# Study Questions: A Nanobody Against a Ketosteroid Isomerase Homolog

The target is a ketosteroid isomerase homolog from Parafilimonas.

Target sequence: MLMAATVNAAFSQNDDKANVLAVERNVADAFSKHSIPTLLAIFTDDATIITPSGQLITKQQLQHRAQPINGLTLSDMQVKIKGNIAIVTGMQTETGKDASGGPYSLKSYFTDVLERKNGAWLITASQATPVQ

Starting nanobody, numbered sequentially along the chain: QVQLVESGGGLVQAGGSLRLSCAASGIIFSIYTVAWYRQDPGKQRALVARIYILGYTLYDDSVKGRFTISRDNAKNTVHLQMNSLKPEDTAVYYCNADRDYSPDNYWGQGTQVTVSS

Computed backbone of the complex, before any changes:
């Protein structure tokens, strides 16, 4: 019973980290597939997003991207759980078409803040900064 | 009416320098990603240098260390300092301003850069 309680506490935190990482992968997949309903569901209604280009946008503005992202991949993610708040840092690589229609690839460091609401982890703040 | 006007192109000997300028009217550059592209005959425009809204820069590998992009938001201009020019740098250079989450995508008319050996 004591061993089970200790294991449950460890699994609970590991479950939170796994769930947060799954949200991050869902965001990347939704961008790559242009799934607006998924993107709107993953962010809180009051989420703030600062894009790699430096634009400050709301989640509703995510659907108005002039050129869809062709791919978004995430790596080197670190997750910190602080009760109902999670902080994720990592690297993202986005690919797509630039203003000329030619291909681009852009690597950025990112920080996402997530909050737990009704048993689900949602992104409430996001910022990406291009790697120089 | 949005206009981007490039200037500063011309003929220069290899090893020389040119400074390209892009002046905007009808938009405020400080809220745009601004870039220089080059076009060779029969080819698509290719990115040379980009400056993001917060000042981060990106360069094509072939120009790193030789070219510097900068913006002057007070004058509503962006510049490309082109040093150690090579004959391979010969092209028409275009200024571009865009925003990812907007249909805005503006181009200048281009300026010819010719580097003689």
């Amino acid at each position: 019973m004591l061993m089970a309680a200790t294991v449950n506490a460890a699994f609970s935190q590991n479950d939170d980290k796994a769930n947060v990482l799954a949200v991050e992968r869902n965001v990347a997949d939704a961008f790559s597939k242009h799934s607006i309903p998924t993107l709107l569901a993953i962010f809180t209604d009051d989420a703030t997003i600062i894009t790699p280009s430096g634009q400050l946008i709301t989640k509703q503005q995510l659907q108005h991207r002039a050129q869809p992202i062709n791919g978004l991949t995430l790596s080197d993610m670190q997750v910190k759980i602080k009760g109902n708040i999670a902080i994720v840092t990592g690297m993202q690589t986005e690919t797509g078409k630039d203003a000329s229609g030619g291909p681009y690839s852009l690597k950025s460091y990112f920080t996402d803040v997530l909050e737990r609401k009704n048993g689900a982890w949602l992104i409430t703040a996001s910022q990406a900064t291009p790697v120089q | 009416q949005v206009q981007l006007v490039e200037s500063g192109g011309g003929l220069v000997q290899a090893g020389g320098s040119l400074r390209l300028s892009c002046a905007a009217s009808g938009i405020i550059f400080s809220i745009y990603t601004v870039a220089w592209y080059r076009q060779d005959p029969g080819k698509q425009r290719a990115l040379v240098a980009r400056i993001y809204i917060l000042g981060y820069t990106l360069y094509d590998d072939s120009v790193k260390g030789r070219f510097t992009i900068s913006r002057d938001n007070a004058k509503n201009t962006v510049h490309l300092q082109m040093n150690s020019l090579k004959p391979e740098d010969t092209a028409v250079y275009y200024c571009n301003a865009d925003r990812d989450y907007s249909p805005d995508n503006y181009w200048g008319q281009g300026t010819q850069v010719t580097v003689s050996s």

The structures and the binding outcomes alike are computed, judged by a model from the predicted interface, and none has been measured.

1. The first candidate carries one CDR3 mutation, S102N, in the starting design. How does it compare?
Result: It is a better predicted binder, so S102N is kept. S102 only came near the target's H64 and A66, whereas N102 pairs backbone to backbone with H64. Nearby, Y101 gains a backbone hydrogen bond to the target's Q55 and P103 now rests on A66, though D100 loses its salt bridge with R65. The gains probably outweigh that loss.

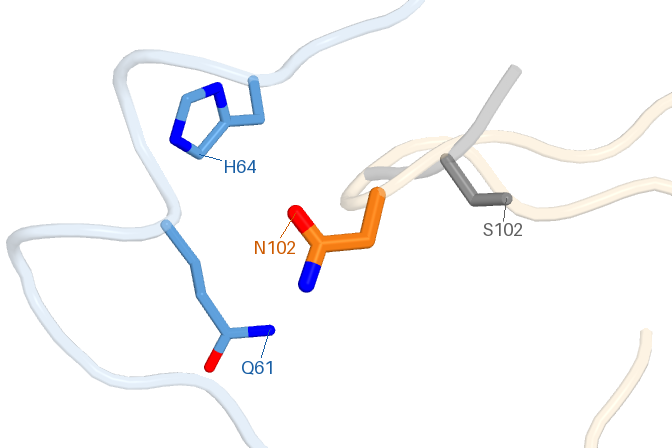
S102N, with the old side chain in gray, the new one in orange and target residues Q61 and H64 in blue. Each close-up shows one of several predicted models, with close polar atoms joined by dashes; the text follows the consensus of the predictions, so the two can differ.

2. Two CDR3 mutations, D98Q + D100S, are added to the best design so far. What happens to predicted binding?
Result: It is greatly reduced, and neither mutation is kept. Binder D98 had packed on the target's A99, while D100 lay against R65 and made backbone hydrogen bonds to Q55 and A66. The model finds no reliable placement for Q98 or S100. Serine removes a negative charge that suits the basic R65, a likely part of the problem, but the two changes are not separated.

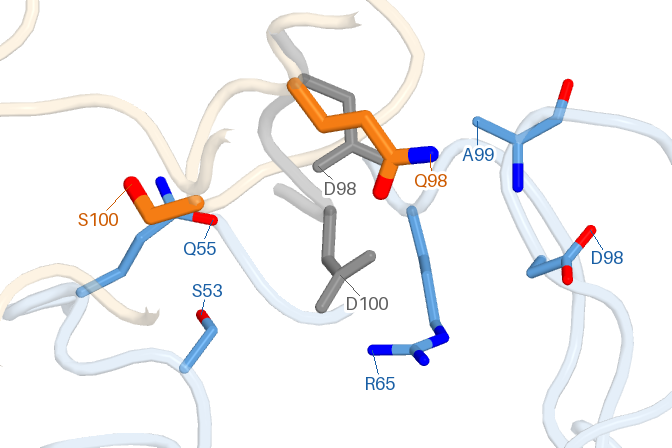
D98Q and D100S laid onto the earlier design's pose, with target residues S53, Q55, R65, D98 and A99.

3. The next candidate joins D100S + P103D, both in CDR3. Is the pair favorable?
Result: It is computed to be strongly unfavorable, and the best design so far stands. D100 again gives up its acidic side chain beside the target's R65, and P103 had been resting on A66. With both replaced, the predicted pose cannot be trusted at either position. An aspartate may suit the small, nonpolar A66 less well than proline, but the blame cannot be divided.

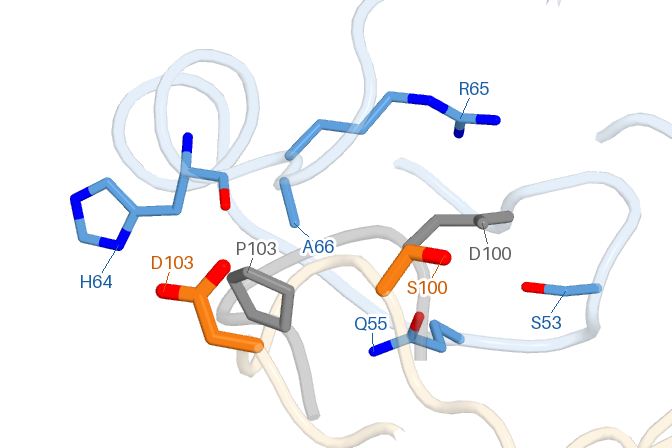
D100S and P103D, with target residues S53, Q55, H64, R65 and A66.

4. In CDR2, L58M is tried alone. Does it change the ranking?
Result: Predicted binding is essentially unchanged, and L58 stays. L58 sat close to the target's L106 and Q132 without firm contact, while M58 packs on L106. Both side chains are nonpolar and similar in size, which may be why the added contact makes so little difference.

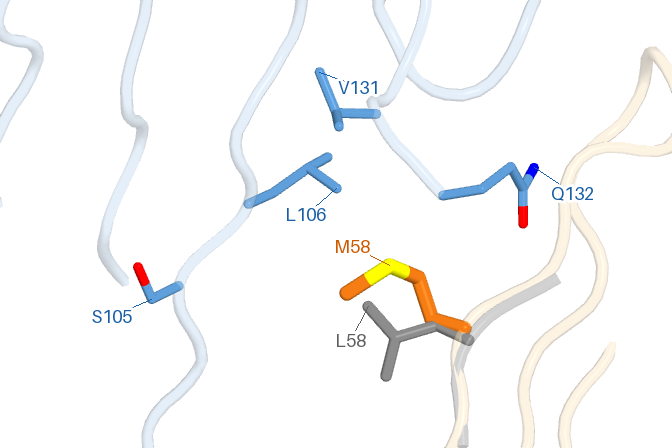
L58M, with target residues S105, L106, V131 and Q132.

5. I31R in CDR1 is combined with D98N in CDR3. How does this candidate fare?
Result: It is a better predicted binder, and both mutations are carried forward. Residue 31 has no steady target contact before or after. N98 still packs on the target's A99, binder Y37 gains a hydrogen bond to the target's D98, and D100 regains its salt bridge with R65. Removing a negative charge near the target's acidic D98 may help, but I31R came along too, so the credit stays shared.

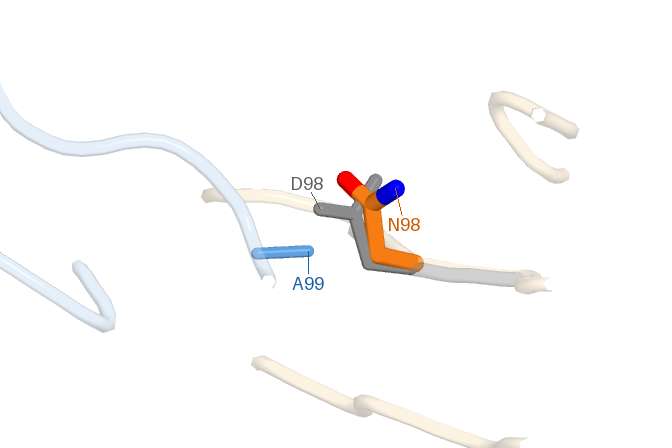
D98N, with target residue A99.

6. This candidate brings together T57G in CDR2 and Y101F + P103Y in CDR3. Better or poorer?
Result: It is a far poorer predicted binder, and none of the three is kept. F101 still packs on T51, I57, L62 and R65 of the target, but without tyrosine's hydroxyl it loses the hydrogen bond to R65. Y103 actually gains contacts with H64, R65 and A66. Elsewhere, Y37 loses its bond to the target's D98, and Y56 and N98 lose packing on P130 and A99. Extra contact at one position evidently does not rescue the whole.

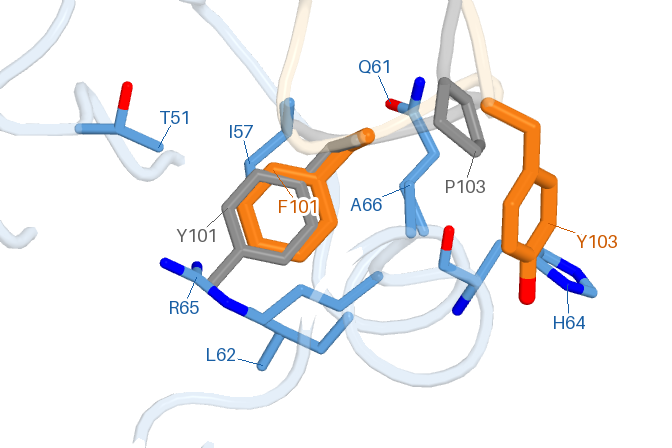
Y101F and P103Y, with target residues T51, I57, Q61, L62, H64, R65 and A66.

7. N102Q + N105D changes two CDR3 asparagines. What is the predicted effect?
Result: The pair is computed to be highly unfavorable, and both asparagines remain. N102 had paired through its backbone with the target's H64, and the N105 side chain had bonded to the backbone of A99. The model no longer places either residue with confidence. D105 would add a negative charge near the target's D98, a possible source of repulsion, but N102Q may matter as much.

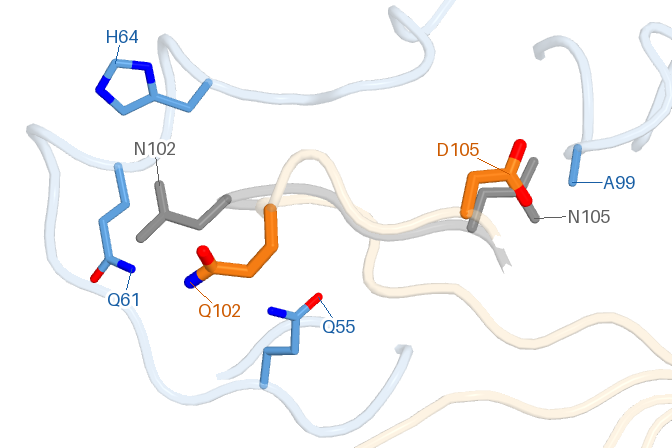
N102Q and N105D, with target residues Q55, Q61, H64 and A99.

8. L58Y in CDR2 is joined by Y101N + P103A in CDR3. Does the candidate hold up?
Result: Predicted binding falls sharply, and the best design so far is unchanged. Y101 had packed on T51, I57, L62 and R65 of the target and hydrogen-bonded to Q55 and R65; P103 had rested on A66. None of the three replacements has a dependable predicted position. Asparagine cannot replace tyrosine's aromatic bulk, a plausible contributor, though three changes were made at once.

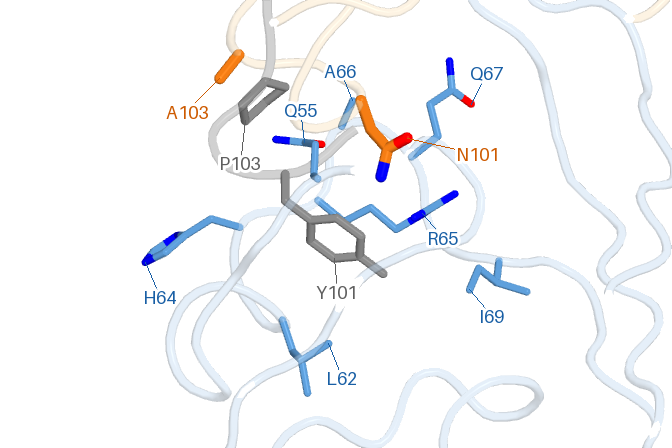
Y101N and P103A laid onto the earlier design's pose, with target residues Q55, L62, H64, R65, A66, Q67 and I69.

9. Now I28T in CDR1 is combined with Y56F + T57K in CDR2. How does it compare with the best design so far?
Result: This is a better predicted binder, and all three mutations are carried forward. Y56 packed on the target's T129 and P130, while F56 packs on P130, V131 and Q132. Neither T28 nor K57 has a steady target contact. A less polar ring may suit P130 and V131, but the improvement belongs to the set, since no part was tested alone.

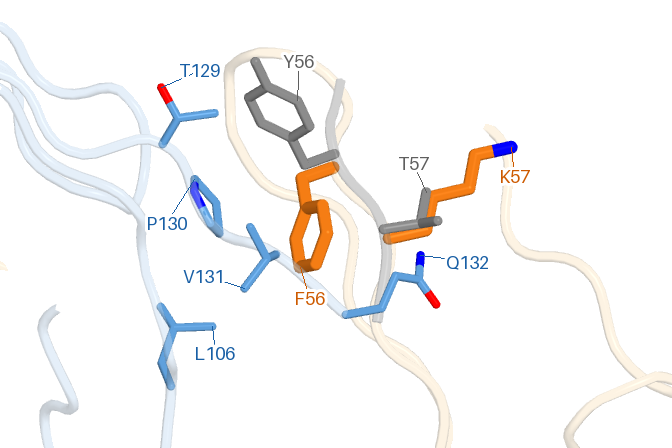
Y56F and T57K, with target residues L106, T129, P130, V131 and Q132.

10. L54F is a single CDR2 mutation. Does the larger side chain matter?
Result: Hardly at all: predicted binding is about the same, and L54 is retained. Both leucine and phenylalanine pack on the target's G54. The contact tolerates either nonpolar side chain, and the added aromatic bulk brings no new recorded contact.

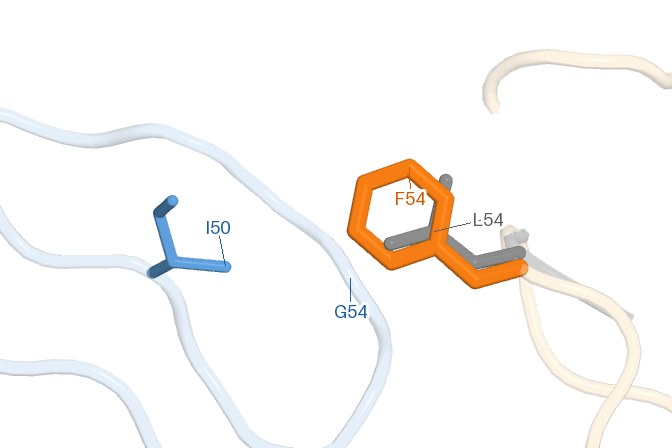
L54F, with target residues I50 and G54.

11. I53L in CDR2 is paired with P103L in CDR3. Is this a favorable exchange?
Result: No, it is computed to be far less favorable, and neither leucine is kept. I53 had paired through its backbone with the target's S53 and packed on S53, G54 and Q55, and P103 had rested on A66. The predicted pose becomes unreliable at both positions. Since leucine is also nonpolar, loss of greasiness does not explain the result, and the contacts do not show which change is responsible.

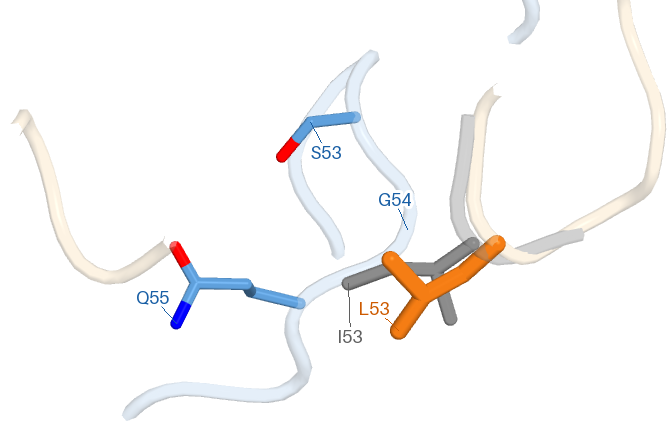
I53L laid onto the earlier design's pose, with target residues S53, G54 and Q55.

12. I53H in CDR2 and Y101F in CDR3 are introduced together. What follows?
Result: The candidate is a much poorer predicted binder, so I53 and Y101 stay. H53 keeps only the contact with the target's G54. F101 remains packed among T51, I57, L62 and R65, but the hydrogen bonds from position 101 to Q55 and R65 are gone. Binder residues Q44, R99 and N102 also lose contacts with S100, Q55 and H64. A polar ring may fit less well where isoleucine packed, though the shares of the two mutations are unknown.

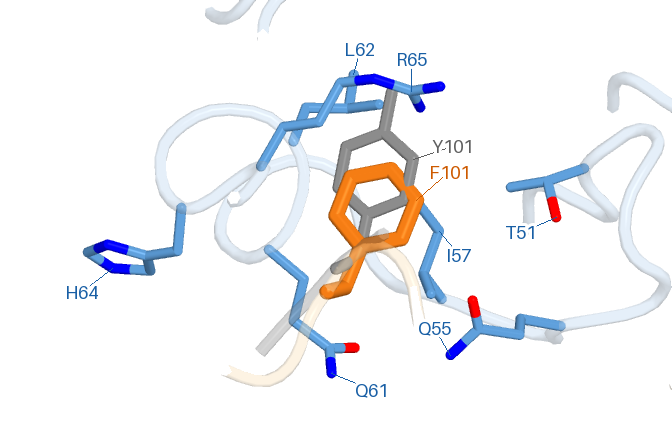
Y101F, with target residues T51, Q55, I57, Q61, L62, H64 and R65.

13. P103H is tested by itself in CDR3. Does it improve on proline?
Result: Predicted binding is reduced, and P103 is kept. H103 still packs on the target's A66, and its side chain adds a hydrogen bond to the backbone of H64. N102 gains a bond to Q55 but loses its backbone pairing with H64. That lost pairing may be the cost that the new contacts do not repay.

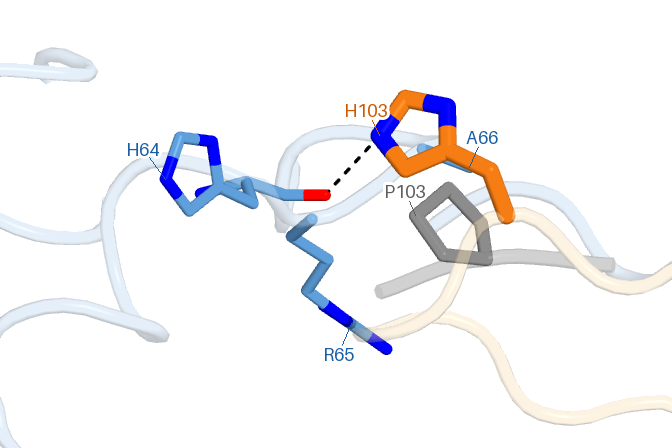
P103H, with target residues H64, R65 and A66.

14. What does N102T, another single CDR3 mutation, do?
Result: It gives a poorer predicted binder, and N102 remains. N102 packed on the target's Q61 and paired through its backbone with H64, whereas T102 merely comes near H64 and A66. Around it, D100 loses its backbone pairing with A66, Y101 its backbone bond to Q55, and P103 its packing on A66. Threonine lacks asparagine's amide, which may matter to how this stretch of the loop settles.

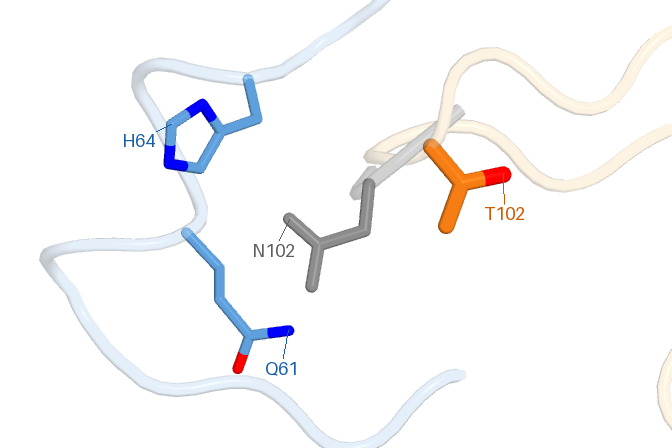
N102T, with target residues Q61 and H64.

15. F56V in CDR2 is combined with D100E in CDR3. Where does the candidate land?
Result: It is level with the best design so far in predicted binding, and neither mutation is adopted. E100 keeps every contact D100 made with the target's Q55, R65 and A66, plausibly because it keeps the negative charge. V56 holds on to P130 but loses V131 and Q132. Y52 and L58 gain packing on P130 and Q132, while Q44 loses its bond to S100.

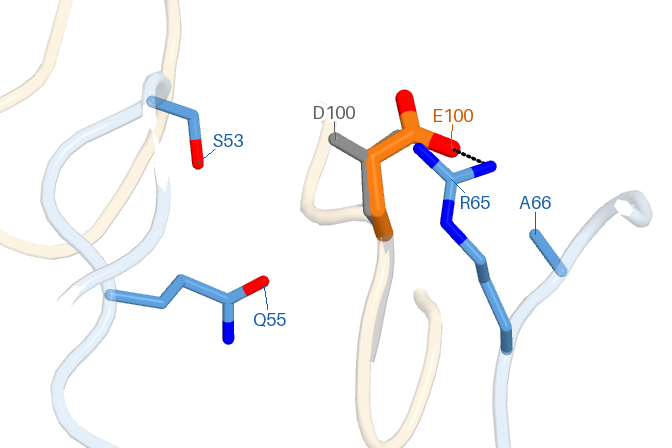
D100E, with target residues S53, Q55, R65 and A66.

16. R50N in CDR2 joins N98W + D100Q in CDR3. How does the trio do?
Result: It is computed to be very unfavorable, and all three are dropped. R50 had formed a salt bridge with the target's D98, which the uncharged N50 cannot make. W98 has no steady contact, and Q100 ends up near T51, P52 and S53 instead of against R65. The whole predicted pose shifts. Losing charge at both 50 and 100 is a reasonable suspect, but W98 cannot be ruled out.

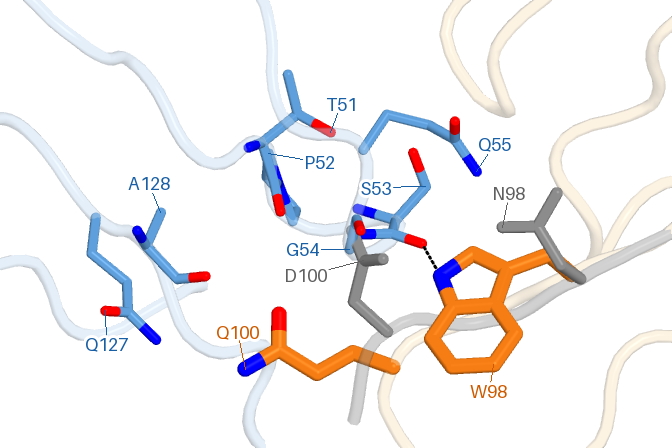
N98W and D100Q, with the old binder laid onto the new pose and target residues T51, P52, S53, G54, Q55, Q127 and A128.

17. I53T is made alone in CDR2. Can threonine stand in for isoleucine?
Result: Not fully: it is a poorer predicted binder, and I53 is kept. T53 preserves the backbone pairing with the target's S53 and adds a side-chain hydrogen bond to that residue's backbone. It loses the packing on S53, G54 and Q55, and Q44 loses its bond to S100. The smaller, more polar side chain probably gives up more in packing than it gains in hydrogen bonding.

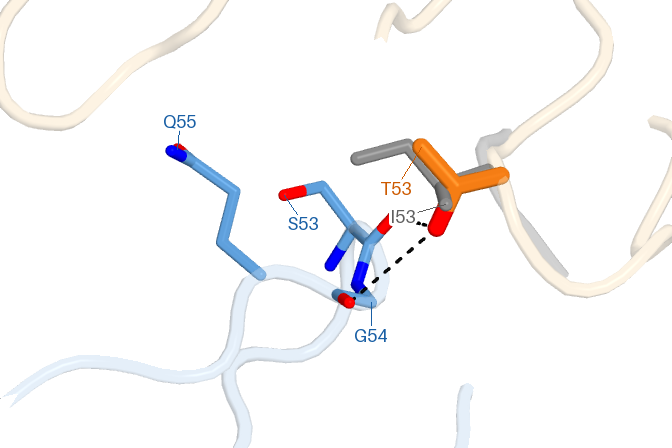
I53T, with target residues S53, G54 and Q55.

18. I53S + F56Y in CDR2 meet Y101Q in CDR3. What is the verdict?
Result: Predicted binding is much reduced, and the best design so far is retained. I53 had packed on S53, G54 and Q55 of the target, F56 on P130, V131 and Q132, and Y101 on T51, I57, L62 and R65. The model offers no trustworthy position for any of the replacements. Serine and glutamine both give up nonpolar or aromatic surface, a likely handicap, but the three effects cannot be separated.

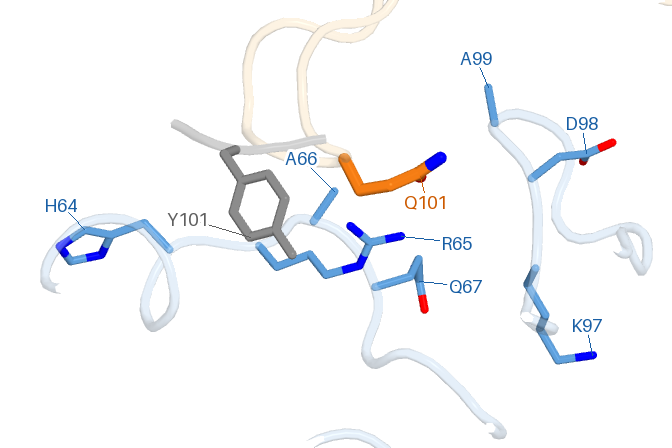
Y101Q laid onto the earlier design's pose, with target residues H64, R65, A66, Q67, K97, D98 and A99.

The overall best is the candidate from question 9, carrying I28T, I31R, Y56F, T57K, D98N and S102N. It is a far better predicted binder than the starting design.

Final nanobody: QVQLVESGGGLVQAGGSLRLSCAASGITFSRYTVAWYRQDPGKQRALVARIYILGFKLYDDSVKGRFTISRDNAKNTVHLQMNSLKPEDTAVYYCNANRDYNPDNYWGQGTQVTVSS

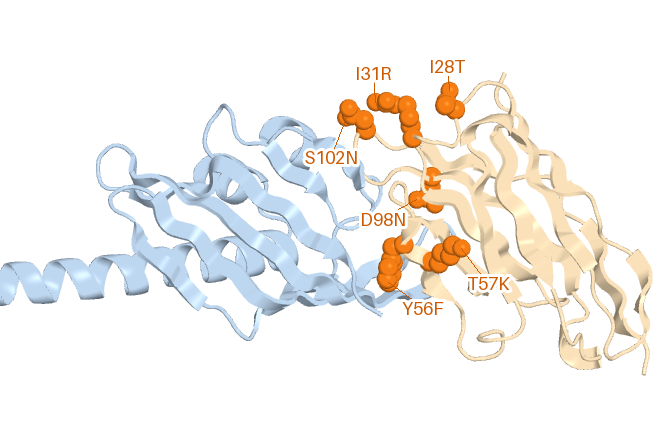
The whole final complex, with the target in pale blue, the binder in pale orange and the side chains that differ from the start as orange spheres.

What does this target want from a binder? The predictions favor a CDR3 centered on Y101, an aromatic residue that also hydrogen-bonds, set among the target's T51, I57, L62 and R65. Phenylalanine, asparagine and glutamine there all appeared in far poorer candidates, though always with other mutations. Beside it, position 100 favors an acid facing R65: glutamate held level alongside F56V, while serine and glutamine appeared only in failing combinations.

N102 is the best-supported choice: serine and threonine each ranked below it in single-mutation comparisons. P103 suits the surface at A66, and histidine alone was poorer there. In CDR2, I53 favors a nonpolar side chain of the right shape over S53, G54 and Q55; threonine alone was poorer, and even leucine failed in company with P103L.

Other positions are more forgiving. Leucine or phenylalanine serves at 54, leucine or methionine at 58, and 56 prefers nonpolar contact with P130, without strictly requiring a ring. Near the target's acidic D98, the predictions favor keeping R50 and an uncharged N98, though neither was tested alone. The changes to avoid are losing the acid at 100, trimming or making polar the side chain at 53, and judging a mutation by its new contacts alone, since P103H and I53T each gained a hydrogen bond and still ranked lower.